# Designing a binder for a PqqD family protein

The target is a PqqD family protein from an unclassified *Devosia*, and the chain shown may be only one domain of it. Family members are best known for binding a small peptide during the making of the cofactor PQQ. The binder is a minibinder of 81 residues.

Target sequence: MAPQSLSDIPDVPTYRAIASDTVVSTSLGDGTALLDLRNNQYFSLADVGTIIWQSLQAPRTLDEIVDDVLAVYEVDRTDCIQDVDVLLSELMGADLVEISPPPHQ

Starting design: QFFKNFTRFQIPDNLKAETIQDLFRKLYKKVKGNPKDARRYEALLHKFIVVLENEDKNSPEYQEKLKEIEKELEDFLKEIQ

Predicted starting complex, target first:
């Protein structure tokens, strides 16, 4: 069963999200445009979404993505976690990111 | 909530967009590791997205701009193979 959002996955940092390797991106105004090479859709992200998308070019936990955002924006961490979680859920729902399984055990 | 701007757009099915997407797919793997080729790739991707954002999909100008992008991508692919 594939997760539908990050809220369906434990908050424990044993899983990571990564941008799908079939998605290419470019700047668009103050944000980012995403083109999924598998279908006939493209997407736009606000300028904070650019930071999140850049973080996702390698496997990242939620906390690691939040750290990248807080390095640039001065916002409350709890608010940042909630907003990053919402955006990641939307990216997962659009099949733009993949979830890496946790390390073996 | 300050991250609200995530917007989905459709690319028309019955246009050269499928051919253009296939060319981008073929080029993507070939441009990795070469910064000059990667910059050219991104510039063409940006041009494609701008056309999708700004042109009336029913206009002759839209079709002509897509044909130009397709030609540039075909030339790019020939140059780097």
């Amino acid at each position: 069963m594939a997760p539908q959002s990050l809220s369906d996955i434990p908050d424990v940092p044993t899983y990571r999200a990564i941008a799908s390797d079939t998605v290419v991106s470019t700047s668009l105004g103050d944000g980012t445009a995403l083109l999924d090479l598998r279908n006939n859709q493209y997407f736009s992200l606000a300028d904070v979404g650019t930071i999140i998308w850049q973080s996702l070019q390698a496997p990242r936990t939620l906390d690691e993505i939040v750290d990248d955002v807080l390095a640039v924006y001065e916002v409350d961490r709890t608010d940042c976690i909630q907003d990053v979680d919402v955006l990641l859920s939307e990216l997962m729902g659009a099949d733009l990111v993949e979830i890496s399984p946790p390390p073996h055990q | 909530q300050f991250f609200k701007n995530f917007t989905r757009f459709q690319i028309p099915d019955n246009l050269k967009a499928e051919t253009i997407q296939d060319l981008f797919r073929k080029l993507y793997k070939k441009v990795k590791g070469n910064p000059k080729d990667a910059r050219r790739y991104e510039a063409l991707l940006h041009k494609f997205i701008v056309v999708l954002e700004n042109e009336d999909k029913n206009s002759p100008e839209y079709q002509e701009k897509l044909k130009e992008i397709e030609k540039e991508l075909e030339d790019f692919l020939k140059e780097i193979q």

Every structure and every binding outcome below was computed; none was measured in a laboratory.

The target site has three parts. One is a strand, Q41 to L45, with an exposed backbone. The second is a greasy patch beside it, formed by V24, L28, A33 and L35, with the polar T26 among them. The third is a helix carrying V84, L87 and L91, along with the acidic D83 and E90.

The starting design met all three. Its first strand (F6 to Q10) and the loops beside it paired backbone to backbone with the target's N40, Y42, S44 and A46. The binder's F6 sat in the pocket between strand and helix, and its two helices covered the greasy patch.

## K29P, E42T and I49L

This design changed K29 on the binder's first helix, and E42 and I49 on its second. It ranked far lower than the starting design, which stayed the running best. K29 had no steady target contact, E42 hydrogen-bonded to the target's T26, and I49 packed on L28, A33 and Y42. The model found no reliable placement for the new version. Proline tends to disrupt helices, which may have contributed, but the three edits cannot be separated.

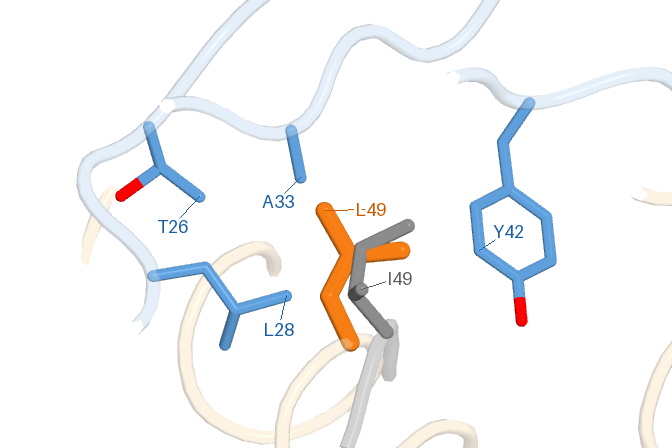
I49L beside the target's T26, L28, A33 and Y42, with the old side chain gray, the new one orange and the target blue. Here and below, any dashes link polar atoms that lie close in one sampled model; the description keeps to bonds found in a majority of the models.

## Y41W

Here one aromatic residue on the second helix replaced another. Predicted binding was far weaker, so the edit was dropped. Y41 had packed on the target's V24; with W41, no trustworthy pose emerged. Tryptophan is larger than tyrosine, and its extra bulk may not have fitted, though without a pose this cannot be checked.

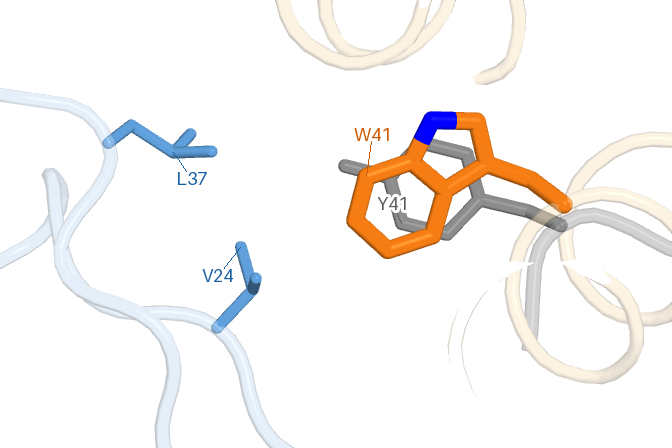
Y41W near the target's V24 and L37.

## Q1H, Y41D and L52Y

This design altered the binder's first residue and two positions on its second helix. It was much less likely to bind, by the model, and the running best did not change. Q1 had packed on the target's D83, Y41 on V24 and L52 on Y42. None of the replacements could be placed with confidence. Y41D put a charge against a greasy valine, a plausible problem, but the edits came together.

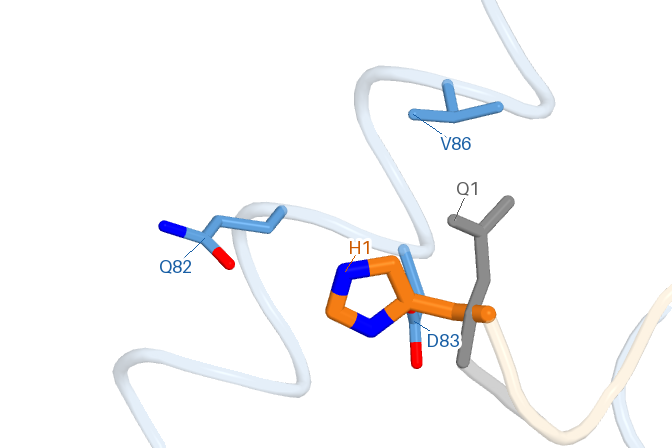
Q1H near the target's Q82, D83 and V86.

## Q10E

This single edit gave the first strand a negative charge. It was predicted to be harmless, with a rank about level with the running best, and was not carried forward. Q10 had packed on the target's Q41, and E10 hydrogen-bonded to that same residue. Elsewhere, the binder's F3 lost its contact with I52. Both side chains are polar and similar in size, which may be why little changed.

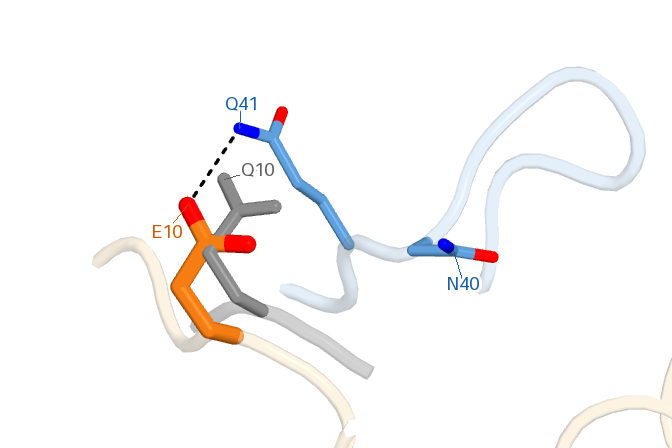
Q10E beside the target's N40 and Q41.

## F9Y, Y28W and E53K

This design edited the first strand and both helices. It brought a large predicted gain and became the running best, so all three edits were carried forward. Y9 kept the backbone pairing with the target's Y42 and added packing on F43. W28 still packed on V24 and L37, and gained a hydrogen bond to the backbone of D21. K53 kept its packing on L28 and Y42 but gave up E53's hydrogen bond to Y42, while the binder's H46 lost one to the backbone of S27. Tryptophan combines a broad aromatic face with a polar group, which may suit position 28, but the gain belongs to the set.

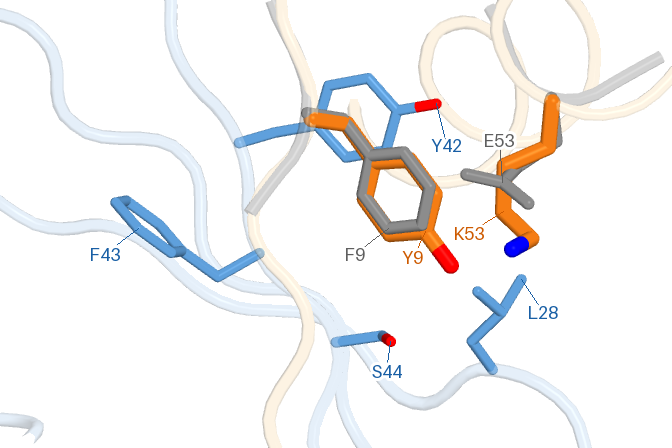
F9Y and E53K around the target's L28, Y42, F43 and S44.

## K32R

This edit exchanged one positively charged residue for another in a binder loop. Predicted binding was about the same, and K32 was kept. Both side chains formed a salt bridge with the target's D21, so the unchanged charge probably explains the even result.

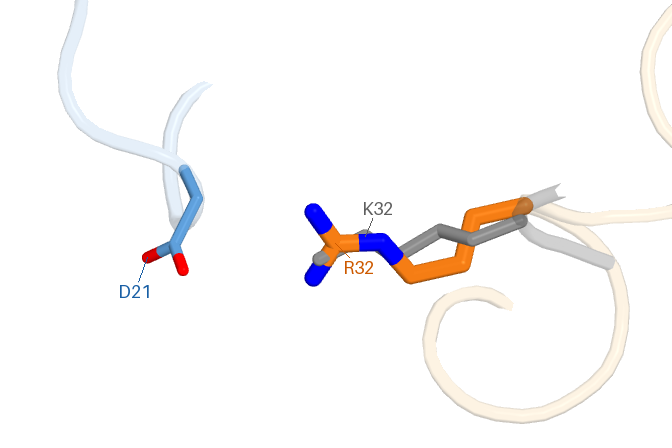
K32R facing the target's D21.

## F2E, E42L and L45V

One loop residue and two on the second helix changed here. The design ranked far lower and was set aside. E2 lost F2's packing on the target's V48 and D83. L42 gave up the hydrogen bond to T26 for a wide greasy contact that included V24, A33 and L35. V45 left V24, S25, T26 and L35 and touched only Y42. The whole pose shifted, and the binder's R8 and I11 lost hydrogen bonds to Q41 and N40. Placing E2 near D83 set like charges close together, which may have hurt, though no single edit can be blamed.

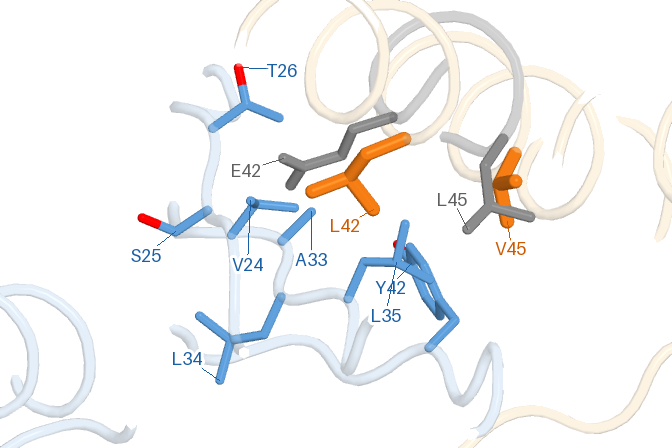
E42L and L45V near the target's V24, S25, T26, A33, L34, L35 and Y42, with the old binder laid onto the new pose.

## F24Q

This edit put a polar side chain on the first helix. Predicted binding was far weaker, and F24 stayed. F24 had only grazed the target's L37, whereas Q24 packed on L35 and Y42 and hydrogen-bonded to Y42. Yet the binder's I11 lost its backbone pairing with N40. A polar group in greasy surroundings may have been costly, but the contacts at position 24 alone would not have suggested so large a drop.

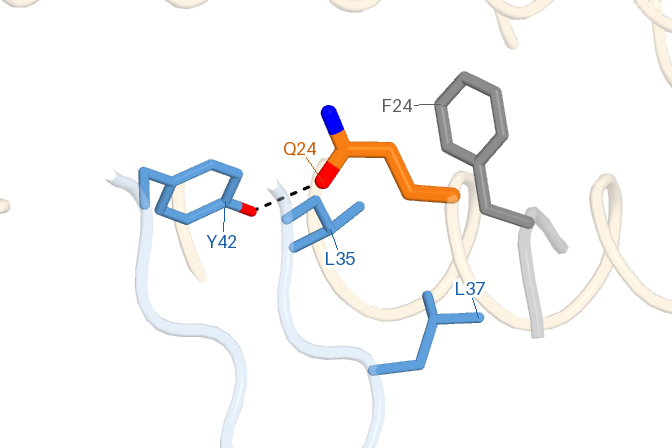
F24Q beside the target's L35, L37 and Y42.

## F2V, E42G and I49Q

This design trimmed F2 and E42 and made I49 polar. It was far less likely to bind, by the model, and the running best stood. F2 had packed on the target's V48 and D83, E42 had bonded to T26, and I49 had filled the space by L28, A33 and Y42. The new version had no dependable pose. Polar Q49 would suit that greasy spot poorly, one possible reason among three edits.

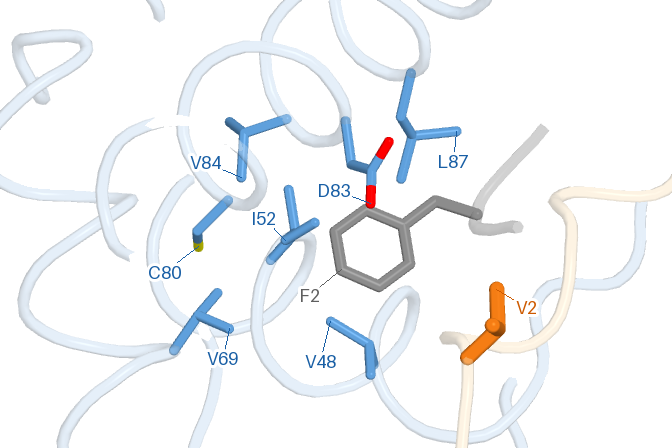
F2V near the target's V48, I52, V69, C80, D83, V84 and L87, with the variant laid onto the earlier pose.

## F6K, I11Y and K53Y

Two edits fell at the strand side of the binder and one on its second helix. Together they were predicted to be very harmful and were not kept. F6 had packed on the target's F43, L45, L87, E90, L91 and L96; K6 made only slight contact with S44. Y11 kept its backbone pairing with N40, and Y53 still packed on L28 and Y42. Losing the greasy contacts of F6 is the likeliest cause, though not an isolated one.

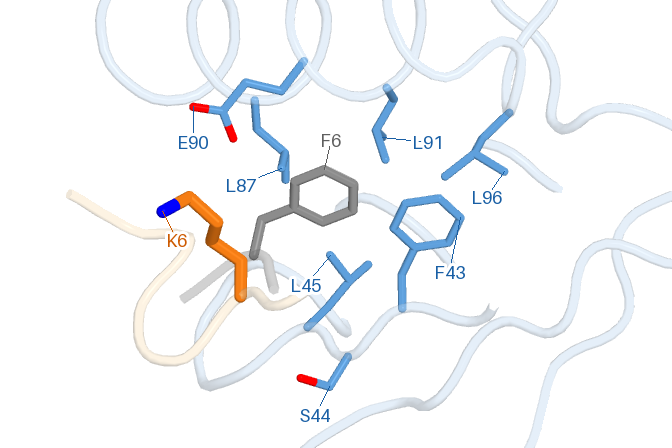
F6K in the pocket formed by the target's F43, S44, L45, L87, E90, L91 and L96.

## L45Q

This edit replaced a greasy residue on the second helix with a polar one of similar length. The result was a large predicted loss, and L45 remained. L45 had packed on the target's V24, S25, T26 and L35, but Q45 left the model without a firm pose. Since only this residue changed, the loss traces to it, probably because glutamine is a poor match for V24 and L35.

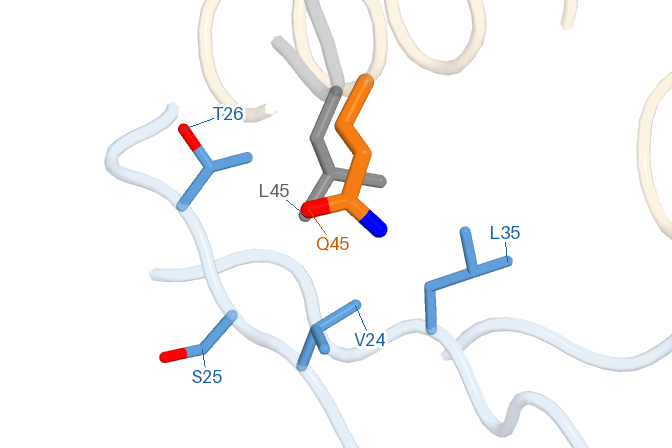
L45Q beside the target's V24, S25, T26 and L35.

## F6Y, Y9S and L45Q

This design repeated L45Q and added two edits on the first strand. It ranked far lower than the running best, which was unchanged. F6 had filled the pocket around the target's L87 and L91, and Y9 had packed on Y42 and F43. No believable placement was found. L45Q had been just as harmful alone, so this design says little about F6Y or Y9S.

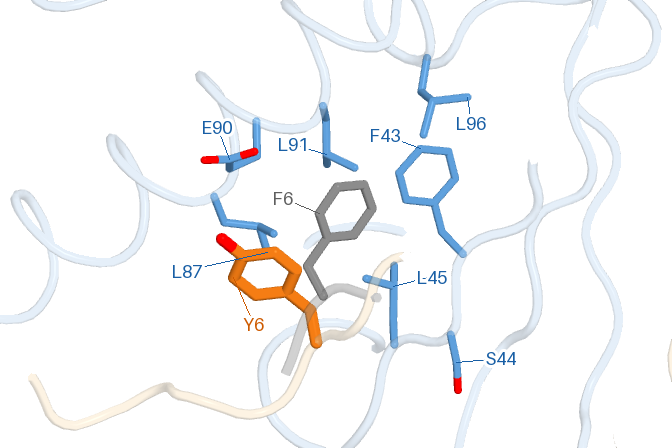
F6Y in the pocket of the target's F43, S44, L45, L87, E90, L91 and L96.

## Q10N, R25D and L52K

The edits here touched the first strand and both helices. Predicted binding was far weaker, and none was adopted. Q10 had made only light contact with the target's N40 and Q41, R25 had hydrogen-bonded to the backbone of L37, and L52 had packed on Y42. The pose could not be trusted. R25D reversed a charge and shortened the side chain, so that bond was probably lost, but the edits were not separated.

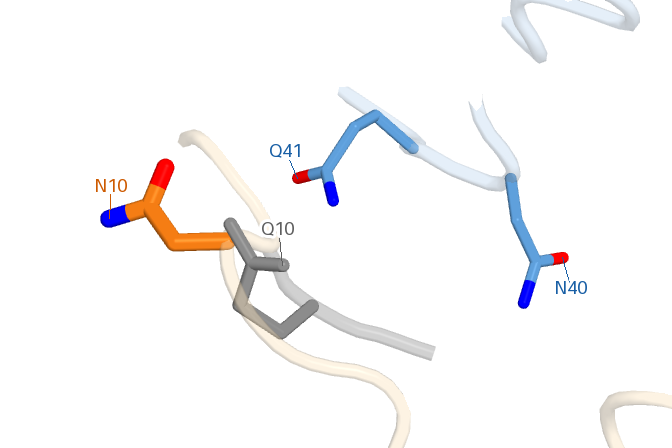
Q10N near the target's N40 and Q41.

## F2R, Y9K and I11V

All three edits lay on the strand side of the binder. The design ranked lower, a plain loss, and was not carried forward. R2 formed a salt bridge with the target's D83 but no longer packed on V48. K9 lost F43, and V11 lost Q41 and Y42, though both kept their backbone pairing. The new charge pair apparently did not make up for the lost packing.

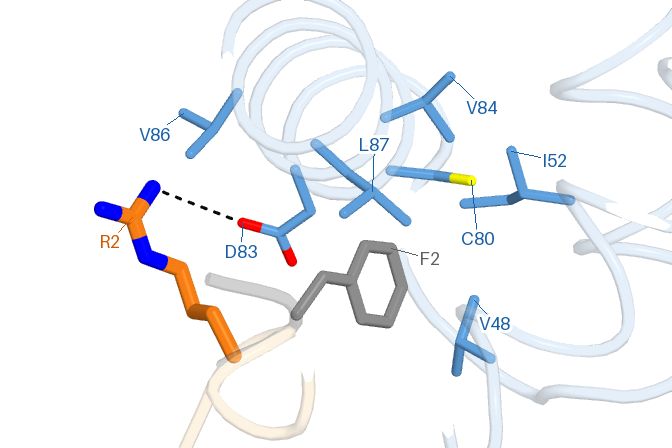
F2R near the target's V48, I52, C80, D83, V84, V86 and L87.

## Q21N

This edit shortened a polar side chain on the first helix. Binding was predicted to be weaker, so Q21 was retained. Q21 had hydrogen-bonded to the target's N40, while N21 bonded to the backbone of N39 instead. The shorter side chain probably could not keep the original partner.

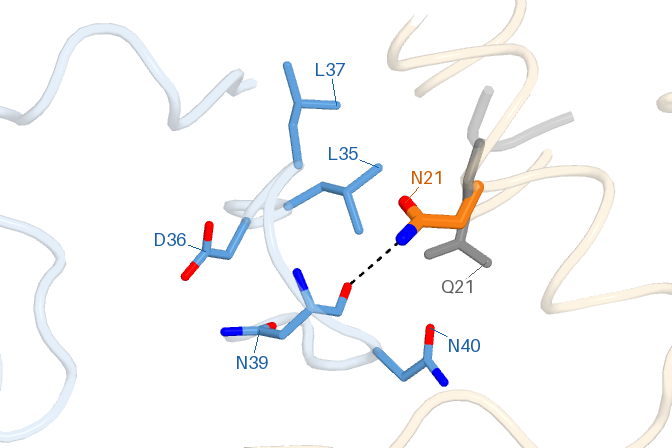
Q21N near the target's L35, D36, L37, N39 and N40.

## R8N

Here a long, charged residue on the first strand became a short, neutral one. The model called the edit harmful, and R8 stayed. R8 had hydrogen-bonded to the target's Q41 and packed on Q41 and F43; N8 kept only F43. The binder's Q21 also lost its bond to N40. Asparagine was probably too short to hold Q41.

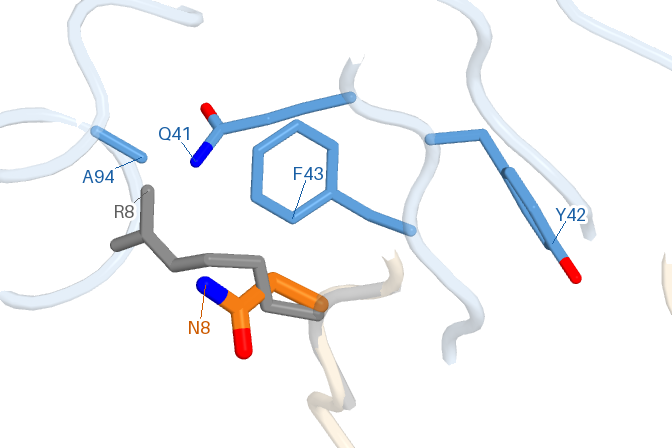
R8N beside the target's Q41, Y42, F43 and A94.

## F24L

This edit exchanged one greasy side chain for another on the first helix. The design ranked higher, a plain predicted gain, and became the running best. L24 still made only slight contact, now with the target's L35 as well as L37, and the binder's H46 regained its hydrogen bond to the backbone of S27. Leucine is smaller but stays greasy, which may suit this spot, though such small contact changes do not fully explain the gain.

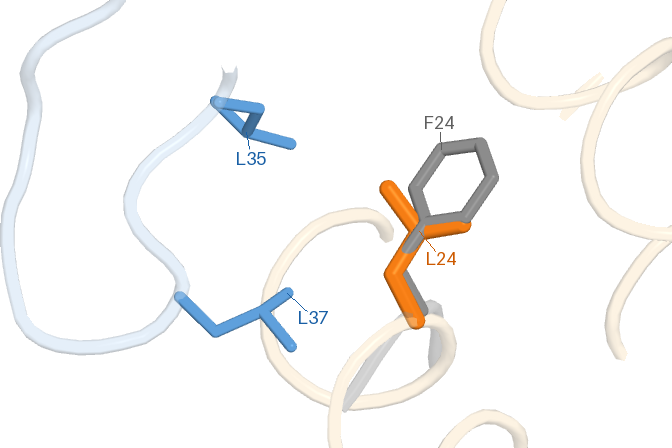
F24L near the target's L35 and L37.

## The overall best

The last running best was the overall best, and it ranked far higher than the start. It carried F9Y, F24L, Y28W and E53K.

Final design: QFFKNFTRYQIPDNLKAETIQDLLRKLWKKVKGNPKDARRYEALLHKFIVVLKNEDKNSPEYQEKLKEIEKELEDFLKEIQ

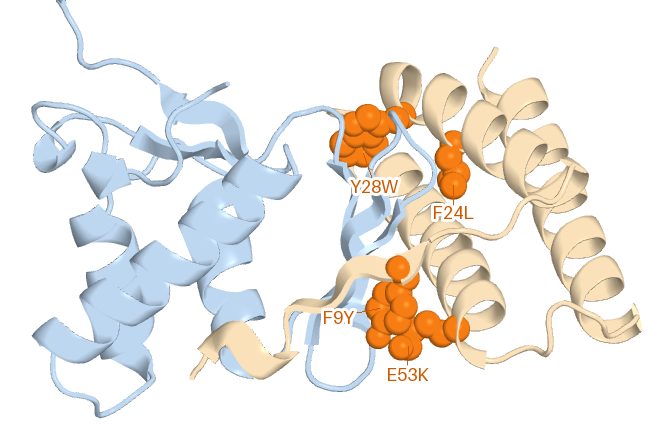
The whole final complex, target pale blue and binder pale orange, with the side chains that differ from the start as orange spheres.

## What this target wants from a binder

The predictions favor a binder strand that pairs with the target's backbone from N40 to A46. Within it, position 8 wants a long side chain that can reach Q41, as arginine does. An aromatic residue at 9 fits Y42 and F43, while position 10 tolerated a change of charge. F6 fills the pocket by L87 and L91; both replacements failed, but only alongside other edits.

On the helices, the clearest lesson is L45, which should stay greasy against V24 and L35. Y41 did not tolerate even tryptophan. Position 24 favors a greasy residue, leucine over phenylalanine, and disfavors glutamine. Q21 is best left long enough to reach N40. Tryptophan at 28 came with a large gain, shared with two other edits. A positive charge at 32 suits D21.

Other advice is less certain. Changes at F2, E42, I49 and L52 appeared only in losing groups, so keeping those residues is the cautious choice. Above all, the predictions warn against polar side chains in the greasy patch, and against assuming that a new hydrogen bond or salt bridge will repay lost packing.